Scientist: How does a small binder cover a hydrophobic helical surface with charged side chains around it? That is the problem posed by this ArnR1-like winged helix-turn-helix domain-containing protein.

The target sequence is: MFKRGGVEKFLLTFIRYNARELPQHKIIDFAGSGSFYQNVEHLKRLGLIEETVCFSEEKGVRVKCVRLTDKGVQVVERLRELRELVFGRPL

The starting binder is: EEFLTEKKIYKALLALIDLARFFASIFRENEDEDEDEEEPLFIILFLAEEFELVMRAYRRYLRRNRR

Here is the predicted structure of the unmutated complex.
Amino acid sequence: MFKRGGVEKFLLTFIRYNARELPQHKIIDFAGSGSFYQNVEHLKRLGLIEETVCFSEEKGVRVKCVRLTDKGVQVVERLRELRELVFGRPL
Amino acid sequence: EEFLTEKKIYKALLALIDLARFFASIFRENEDEDEDEEEPLFIILFLAEEFELVMRAYRRYLRRNRR
């Protein structure tokens, strides 16, 4: 079940860091672990994200990462535009 | 110093409609697989939250512009 604000925070993490691919731990830090694990499968099924492995500068090793698909980028960009219009800034 | 105008509220609503149309196209593409009914509900609830953000901003605009 979708929790209020959880999916938005998941996606806002990519805006916050201005990135298409992020270590999983950064998303968890920003959005919360419950929100992350609850929504990651929904977003994968919608074809908006994929799970990858990438280098974490914070941890100094390769870690689990989440990458936006082409569709995911389009959703995030639309969310960015909406929030900029409403709040005067993307985040 | 940025403030909302009726024009920006209209643009925000158009952006929300565009986002909704984009989700609809994604959902249609996934019809070839058995999708959980949760995905349409997930999308509807997300869009409703975004709509509420826009409407709260619009109500703030109305309060600031003398009634």

Colleague: It lays two helices against the site. Every structure and binding effect here is a computed prediction, with no measurement behind it.

Scientist: Leu53, on the binder's second helix, only grazes target Glu8, Arg83, Val86 and Phe87. Is Leu53Ile harmful or helpful?

Colleague: Helpful, by prediction, so it stays. Ile53 packs against target Phe87, perhaps because its branched shape fits better, and binder Phe42 gains contact with target Asn39.

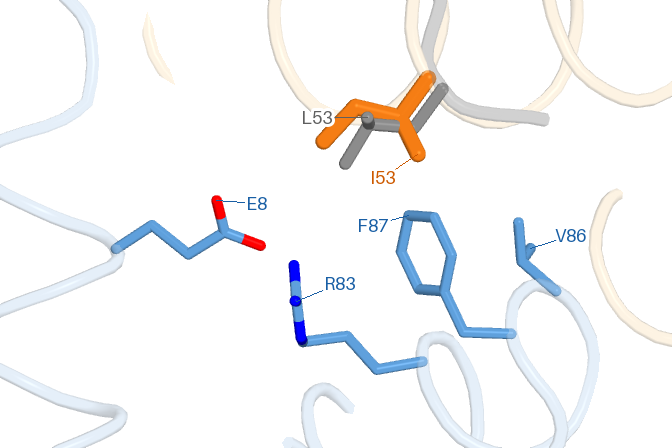
Leu53Ile beside target Arg83, Val86 and Phe87, with the old side chain gray, the new one orange and target residues blue. Throughout, dashed lines are the polar contacts of just the one model drawn; the text follows the consensus of the predictions, so the two can differ.

Scientist: On the first helix, Phe23 contacts target Leu48 and Val75, and Glu29 pairs with target Lys71. Does Phe23Tyr/Glu29Lys strengthen binding over the best design so far?

Colleague: No, predicted binding weakens sharply, with no reliable pose, so we drop it. A hydroxyl among hydrocarbons or a lysine facing lysine could be responsible.

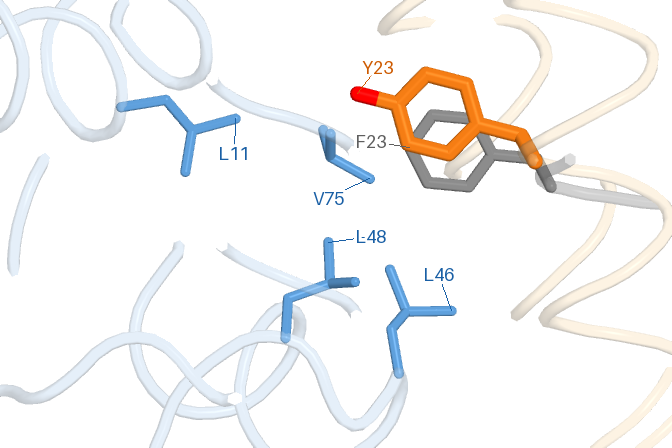
Phe23Tyr with target Leu46, Leu48 and Val75.

Scientist: Neighboring Phe22 lies against target Lys71, Gln74, Val75 and Arg78. Will Phe22Gln bind worse?

Colleague: Yes, far worse in the prediction, and it is discarded. No convincing complex forms. A polar amide probably covers the valine and those long side-chain stems poorly.

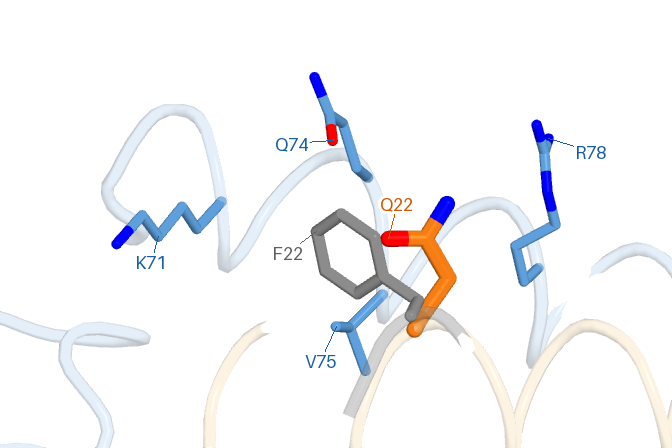
Phe22Gln with target Lys71, Gln74, Val75 and Arg78.

Scientist: On the second helix, Glu39 hydrogen-bonds to target His42 and pairs with Arg45, while Leu41 touches target Phe2. What is the expected effect of Glu39Arg/Leu41Lys?

Colleague: Diminished binding, so neither stays. Arg39 just brushes target Arg45 and Leu46, and Lys41 has no consistent partner. Charge repulsion and lost packing may both contribute.

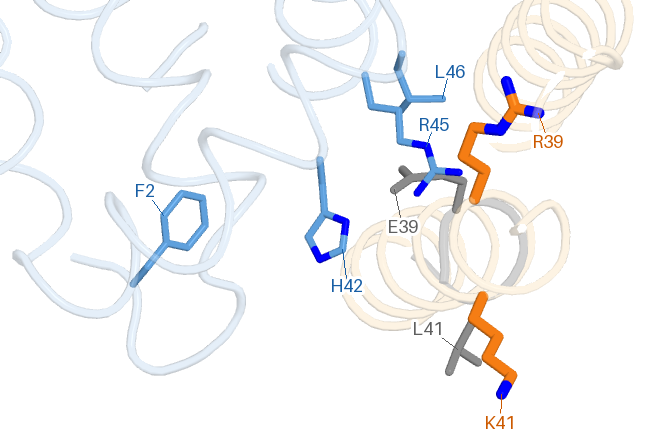
Glu39Arg/Leu41Lys with target Phe2, His42, Arg45 and Leu46.

Scientist: Asp18, on the first helix, forms a salt bridge with target Arg78, and Ile53 rests on target Phe87. Does Asp18Ala/Ile53Ala hurt or help?

Colleague: It apparently hurts badly: no dependable pose is predicted, and we reject it. Alanine offers neither the charge nor the bulk, but the two losses cannot be separated.

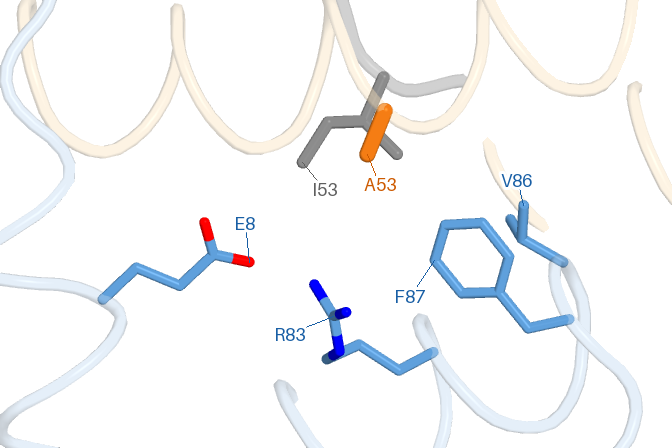
Ile53Ala with target Arg83, Val86 and Phe87.

Scientist: Glu2, in the binder's opening loop, has no steady partner. Does Glu2His give stronger binding?

Colleague: Yes, stronger binding is predicted, and it carries forward. His2 packs against target Phe87 and Gly88 and hydrogen-bonds to the backbone of Val86 and Gly88. Its ring seems to make an idle position useful.

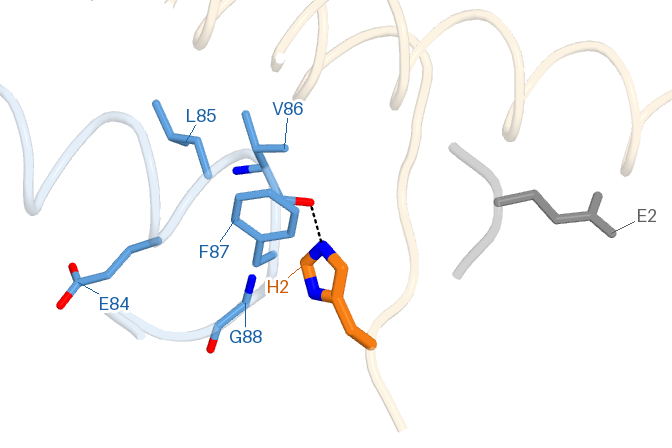
Glu2His near target Val86, Phe87 and Gly88, with the old binder laid onto the new pose.

Scientist: Lys8, on the first helix, skims target Leu85. Phe42, on the second, contacts target Val7, Asn39, His42, Leu43 and Leu46. Is Lys8Glu/Phe42Met going to bind worse?

Colleague: No, better in the model, and both stay. Glu8 has no steady contact, while Met42 meets target Phe2, Val7 and His42. Binder Ala15 and Phe27 gain packing on target Leu82 and Leu46 respectively, though His2 loses its hydrogen bonds. Flexible methionine may let the helices settle, but neither mutation is isolated.

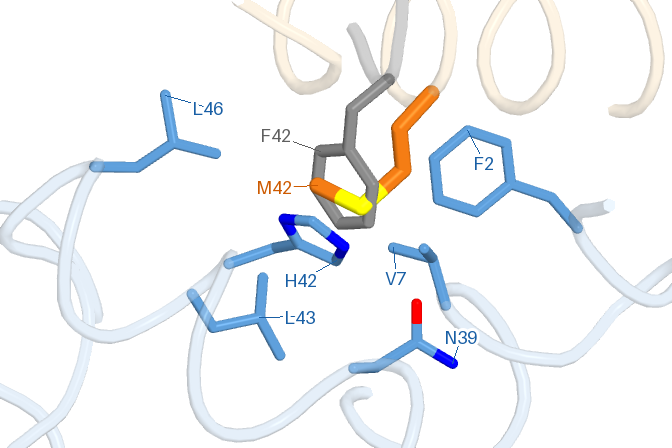
Phe42Met with target Phe2, Val7, His42 and Leu43.

Scientist: Phe22 still covers target Val75 and its neighbors, and Leu41 touches target Phe2. Glu50, on the second helix, contacts target Leu79, Leu82 and the like-charged Glu8. What should we expect from Phe22Leu/Leu41Glu/Glu50Asp?

Colleague: Much weaker predicted binding, without a trustworthy pose, so it is dropped. All three could cost packing, and the culprit is unclear.

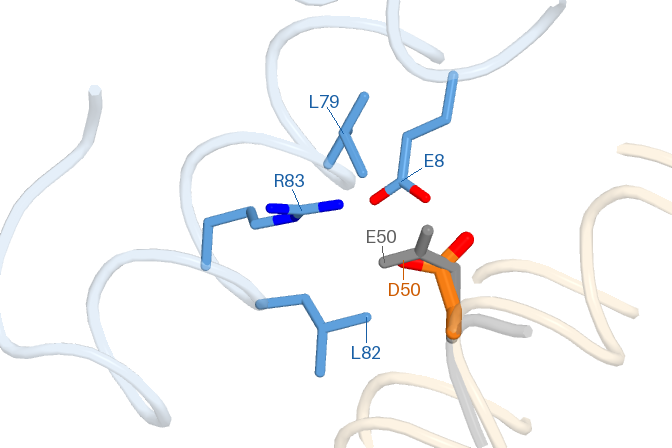
Glu50Asp with target Glu8, Leu79, Leu82 and Arg83.

Scientist: With Phe23 on target Leu48 and Val75, and Leu41 on target Phe2, is Phe23Leu/Leu41Arg harmful or helpful?

Colleague: Helpful, the prediction says, and both are kept. Leu23 retains only target Val75, and Arg41 still touches Phe2. Binder Ile26 gains target Leu46 and Lys71, possibly because leucine leaves room. Other contacts disappear, though, so the gain is not clearly explained.

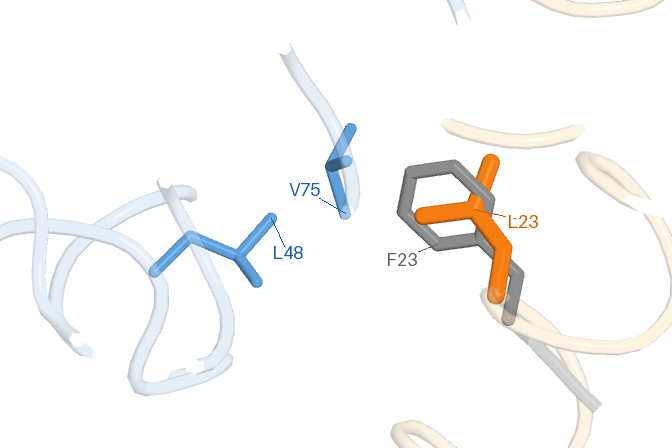
Phe23Leu with target Leu48 and Val75.

Scientist: Leu23 now sits on target Val75, and Glu50 remains against target Glu8, Leu79 and Leu82. Does Leu23Phe/Glu50Lys improve on the best design so far?

Colleague: No, predicted binding falls steeply and the pose becomes uncertain, so we discard it. Earlier designs accommodate Phe23, which casts suspicion on Lys50. It might attract target Glu8, but target Arg83 is also nearby.

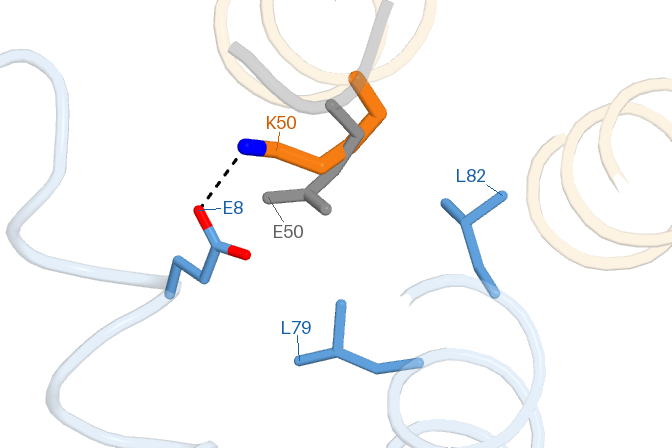
Glu50Lys with target Glu8, Leu79 and Leu82.

Scientist: Phe22 contacts target Gln74, Val75 and Arg78, while Glu39 engages target His42, Arg45 and Leu46. Will Phe22Ile/Glu39Val bind worse?

Colleague: No, about equally by prediction, so it is not adopted. Ile22 keeps only target Arg78, and Val39 packs against the same three partners as the glutamate. Binder Asp36 picks up a salt bridge to target Arg45, which may compensate.

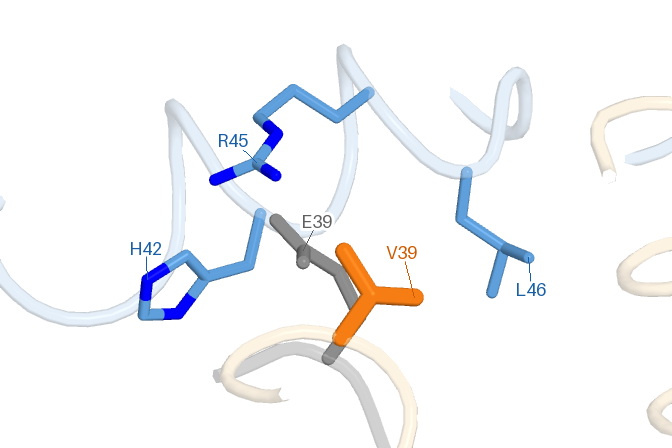
Glu39Val with target His42, Arg45 and Leu46.

Scientist: Glu38, early in the second helix, touches target Phe2 and His42. What is the expected effect of Glu38Asp?

Colleague: Essentially none, so Glu38 stays for now. Aspartate keeps both contacts, and binder Asp36 again pairs with target Arg45. The extra length seems unimportant.

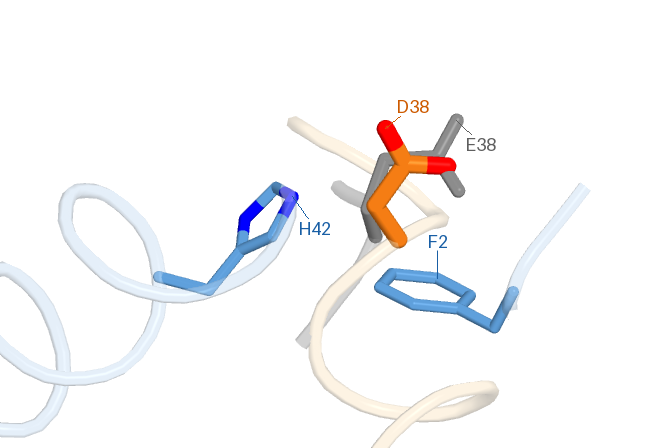
Glu38Asp with target Phe2 and His42.

Scientist: Ala15, on the first helix, touches target Leu82, and Glu38 has those same two partners. Glu49, on the second, contacts target Arg4 and the Gly5 backbone, close to target Glu8. Is Ala15Lys/Glu38Gly/Glu49Ser harmful or helpful?

Colleague: Apparently helpful in the model, and all three carry forward. Lys15 keeps target Leu82 and adds a salt bridge to Glu81. Gly38 scarcely reaches target His42, while Ser49 hydrogen-bonds to target Glu8. Better charge matching is a plausible reason, though no single mutation can take the credit.

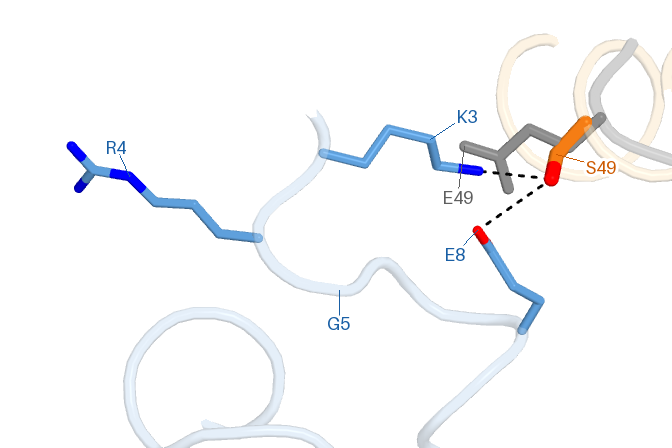
Glu49Ser with target Arg4, Gly5 and Glu8.

Scientist: Asp36, in the binder's connecting loop, pairs with target Arg45. Phe46, on the second helix, contacts target Val7, Glu8, Leu11 and Leu79. Does Asp36Trp/Phe46Gln strengthen binding?

Colleague: No, it is predicted to weaken greatly, leaving no credible pose, and is rejected. Putting an amide into that hydrophobic patch looks costly, but the salt bridge is removed too.

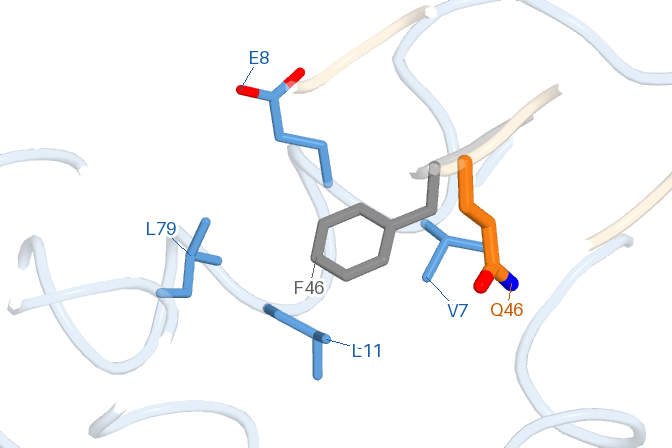
Phe46Gln with target Val7, Glu8, Leu11 and Leu79.

Scientist: Leu4, in the opening loop, rests on target Val86. Will Leu4Ala bind worse?

Colleague: No, predicted binding is about equal, and we keep leucine. Ala4 only grazes target Leu85 and Val86, and binder Glu50 and Ile53 lose some packing. These edge contacts seem to contribute little.

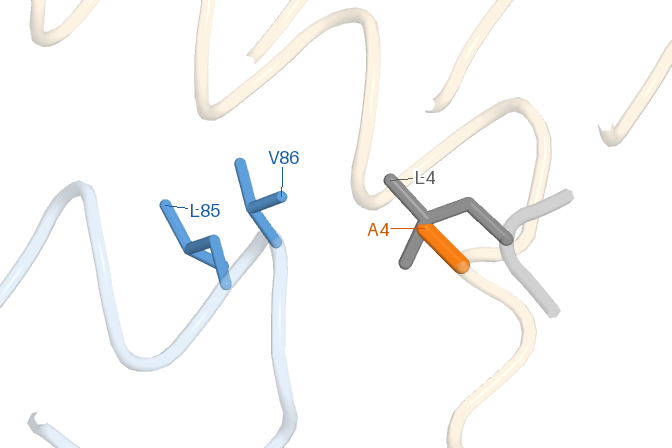
Leu4Ala with target Leu85 and Val86.

Scientist: Binder Glu8 now touches target Leu85, Glu39 still engages target His42, Arg45 and Leu46, and Ser49 hydrogen-bonds to target Glu8. What should we expect from Glu8Ile/Glu39Thr/Ser49Tyr?

Colleague: No real change in predicted binding, so it is not adopted. Ile8 keeps target Leu85, Thr39 hydrogen-bonds to His42, and Tyr49 packs on Arg4, Gly5 and Glu8. The new packing may offset the target Arg45 and Arg83 salt bridges lost by binder positions 39 and 50.

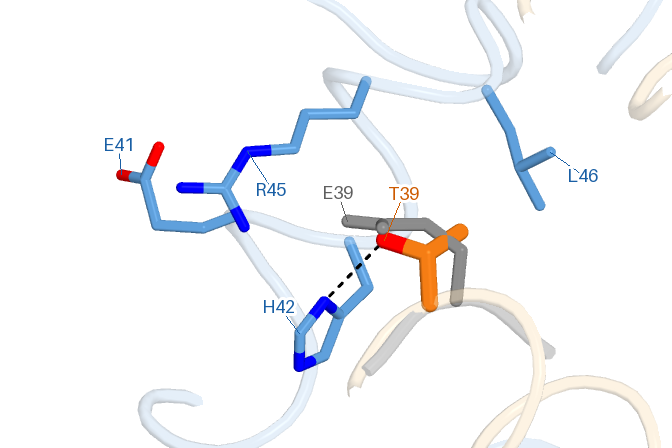
Glu39Thr with target His42, Arg45 and Leu46.

Scientist: Which design comes out best overall?

Colleague: The Ala15Lys/Glu38Gly/Glu49Ser mutant, which also inherits Glu2His, Lys8Glu, Phe23Leu, Leu41Arg, Phe42Met and Leu53Ile. It is predicted to bind far better than the start, with a confidently modelled interface.

Its sequence is: EHFLTEKEIYKALLKLIDLARFLASIFRENEDEDEDEGEPRMIILFLASEFEIVMRAYRRYLRRNRR

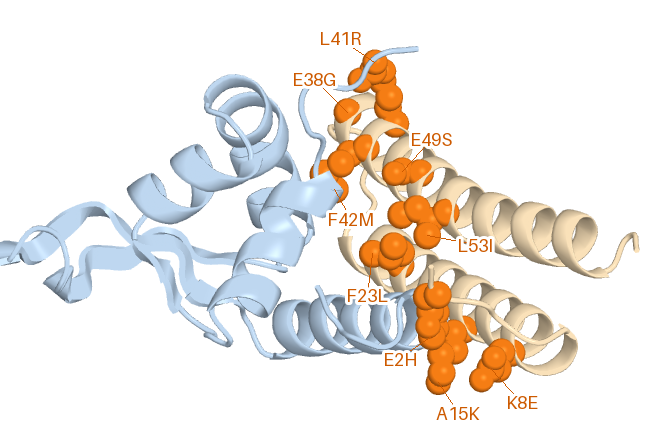
The final complex, with the target pale blue, the binder pale orange and side chains that differ from the start as orange spheres.

Scientist: So what does this target want from a binder?

Colleague: The predictions favor a hydrophobic center. Binder Phe22 and Leu23 cover target Val75, Met42 and Phe46 cover the patch around target Val7, and Ile53 and His2 meet target Phe87.

Around that center they favor matched charges: binder Lys15 with target Glu81, Asp18 with Arg78, Glu29 with Lys71, Asp36 and Glu39 with Arg45, and Glu50 with Arg83. A small hydroxyl at binder position 49 suits target Glu8. Binder positions 4 and 38 tolerate shorter side chains, and 39 can be neutral.

The clearest thing to avoid is polar glutamine at binder position 22. Glutamine at 46, positive charges at 29, 39 or 50, and alanine at 18 or 53 also look risky, although that evidence comes only from combined mutations.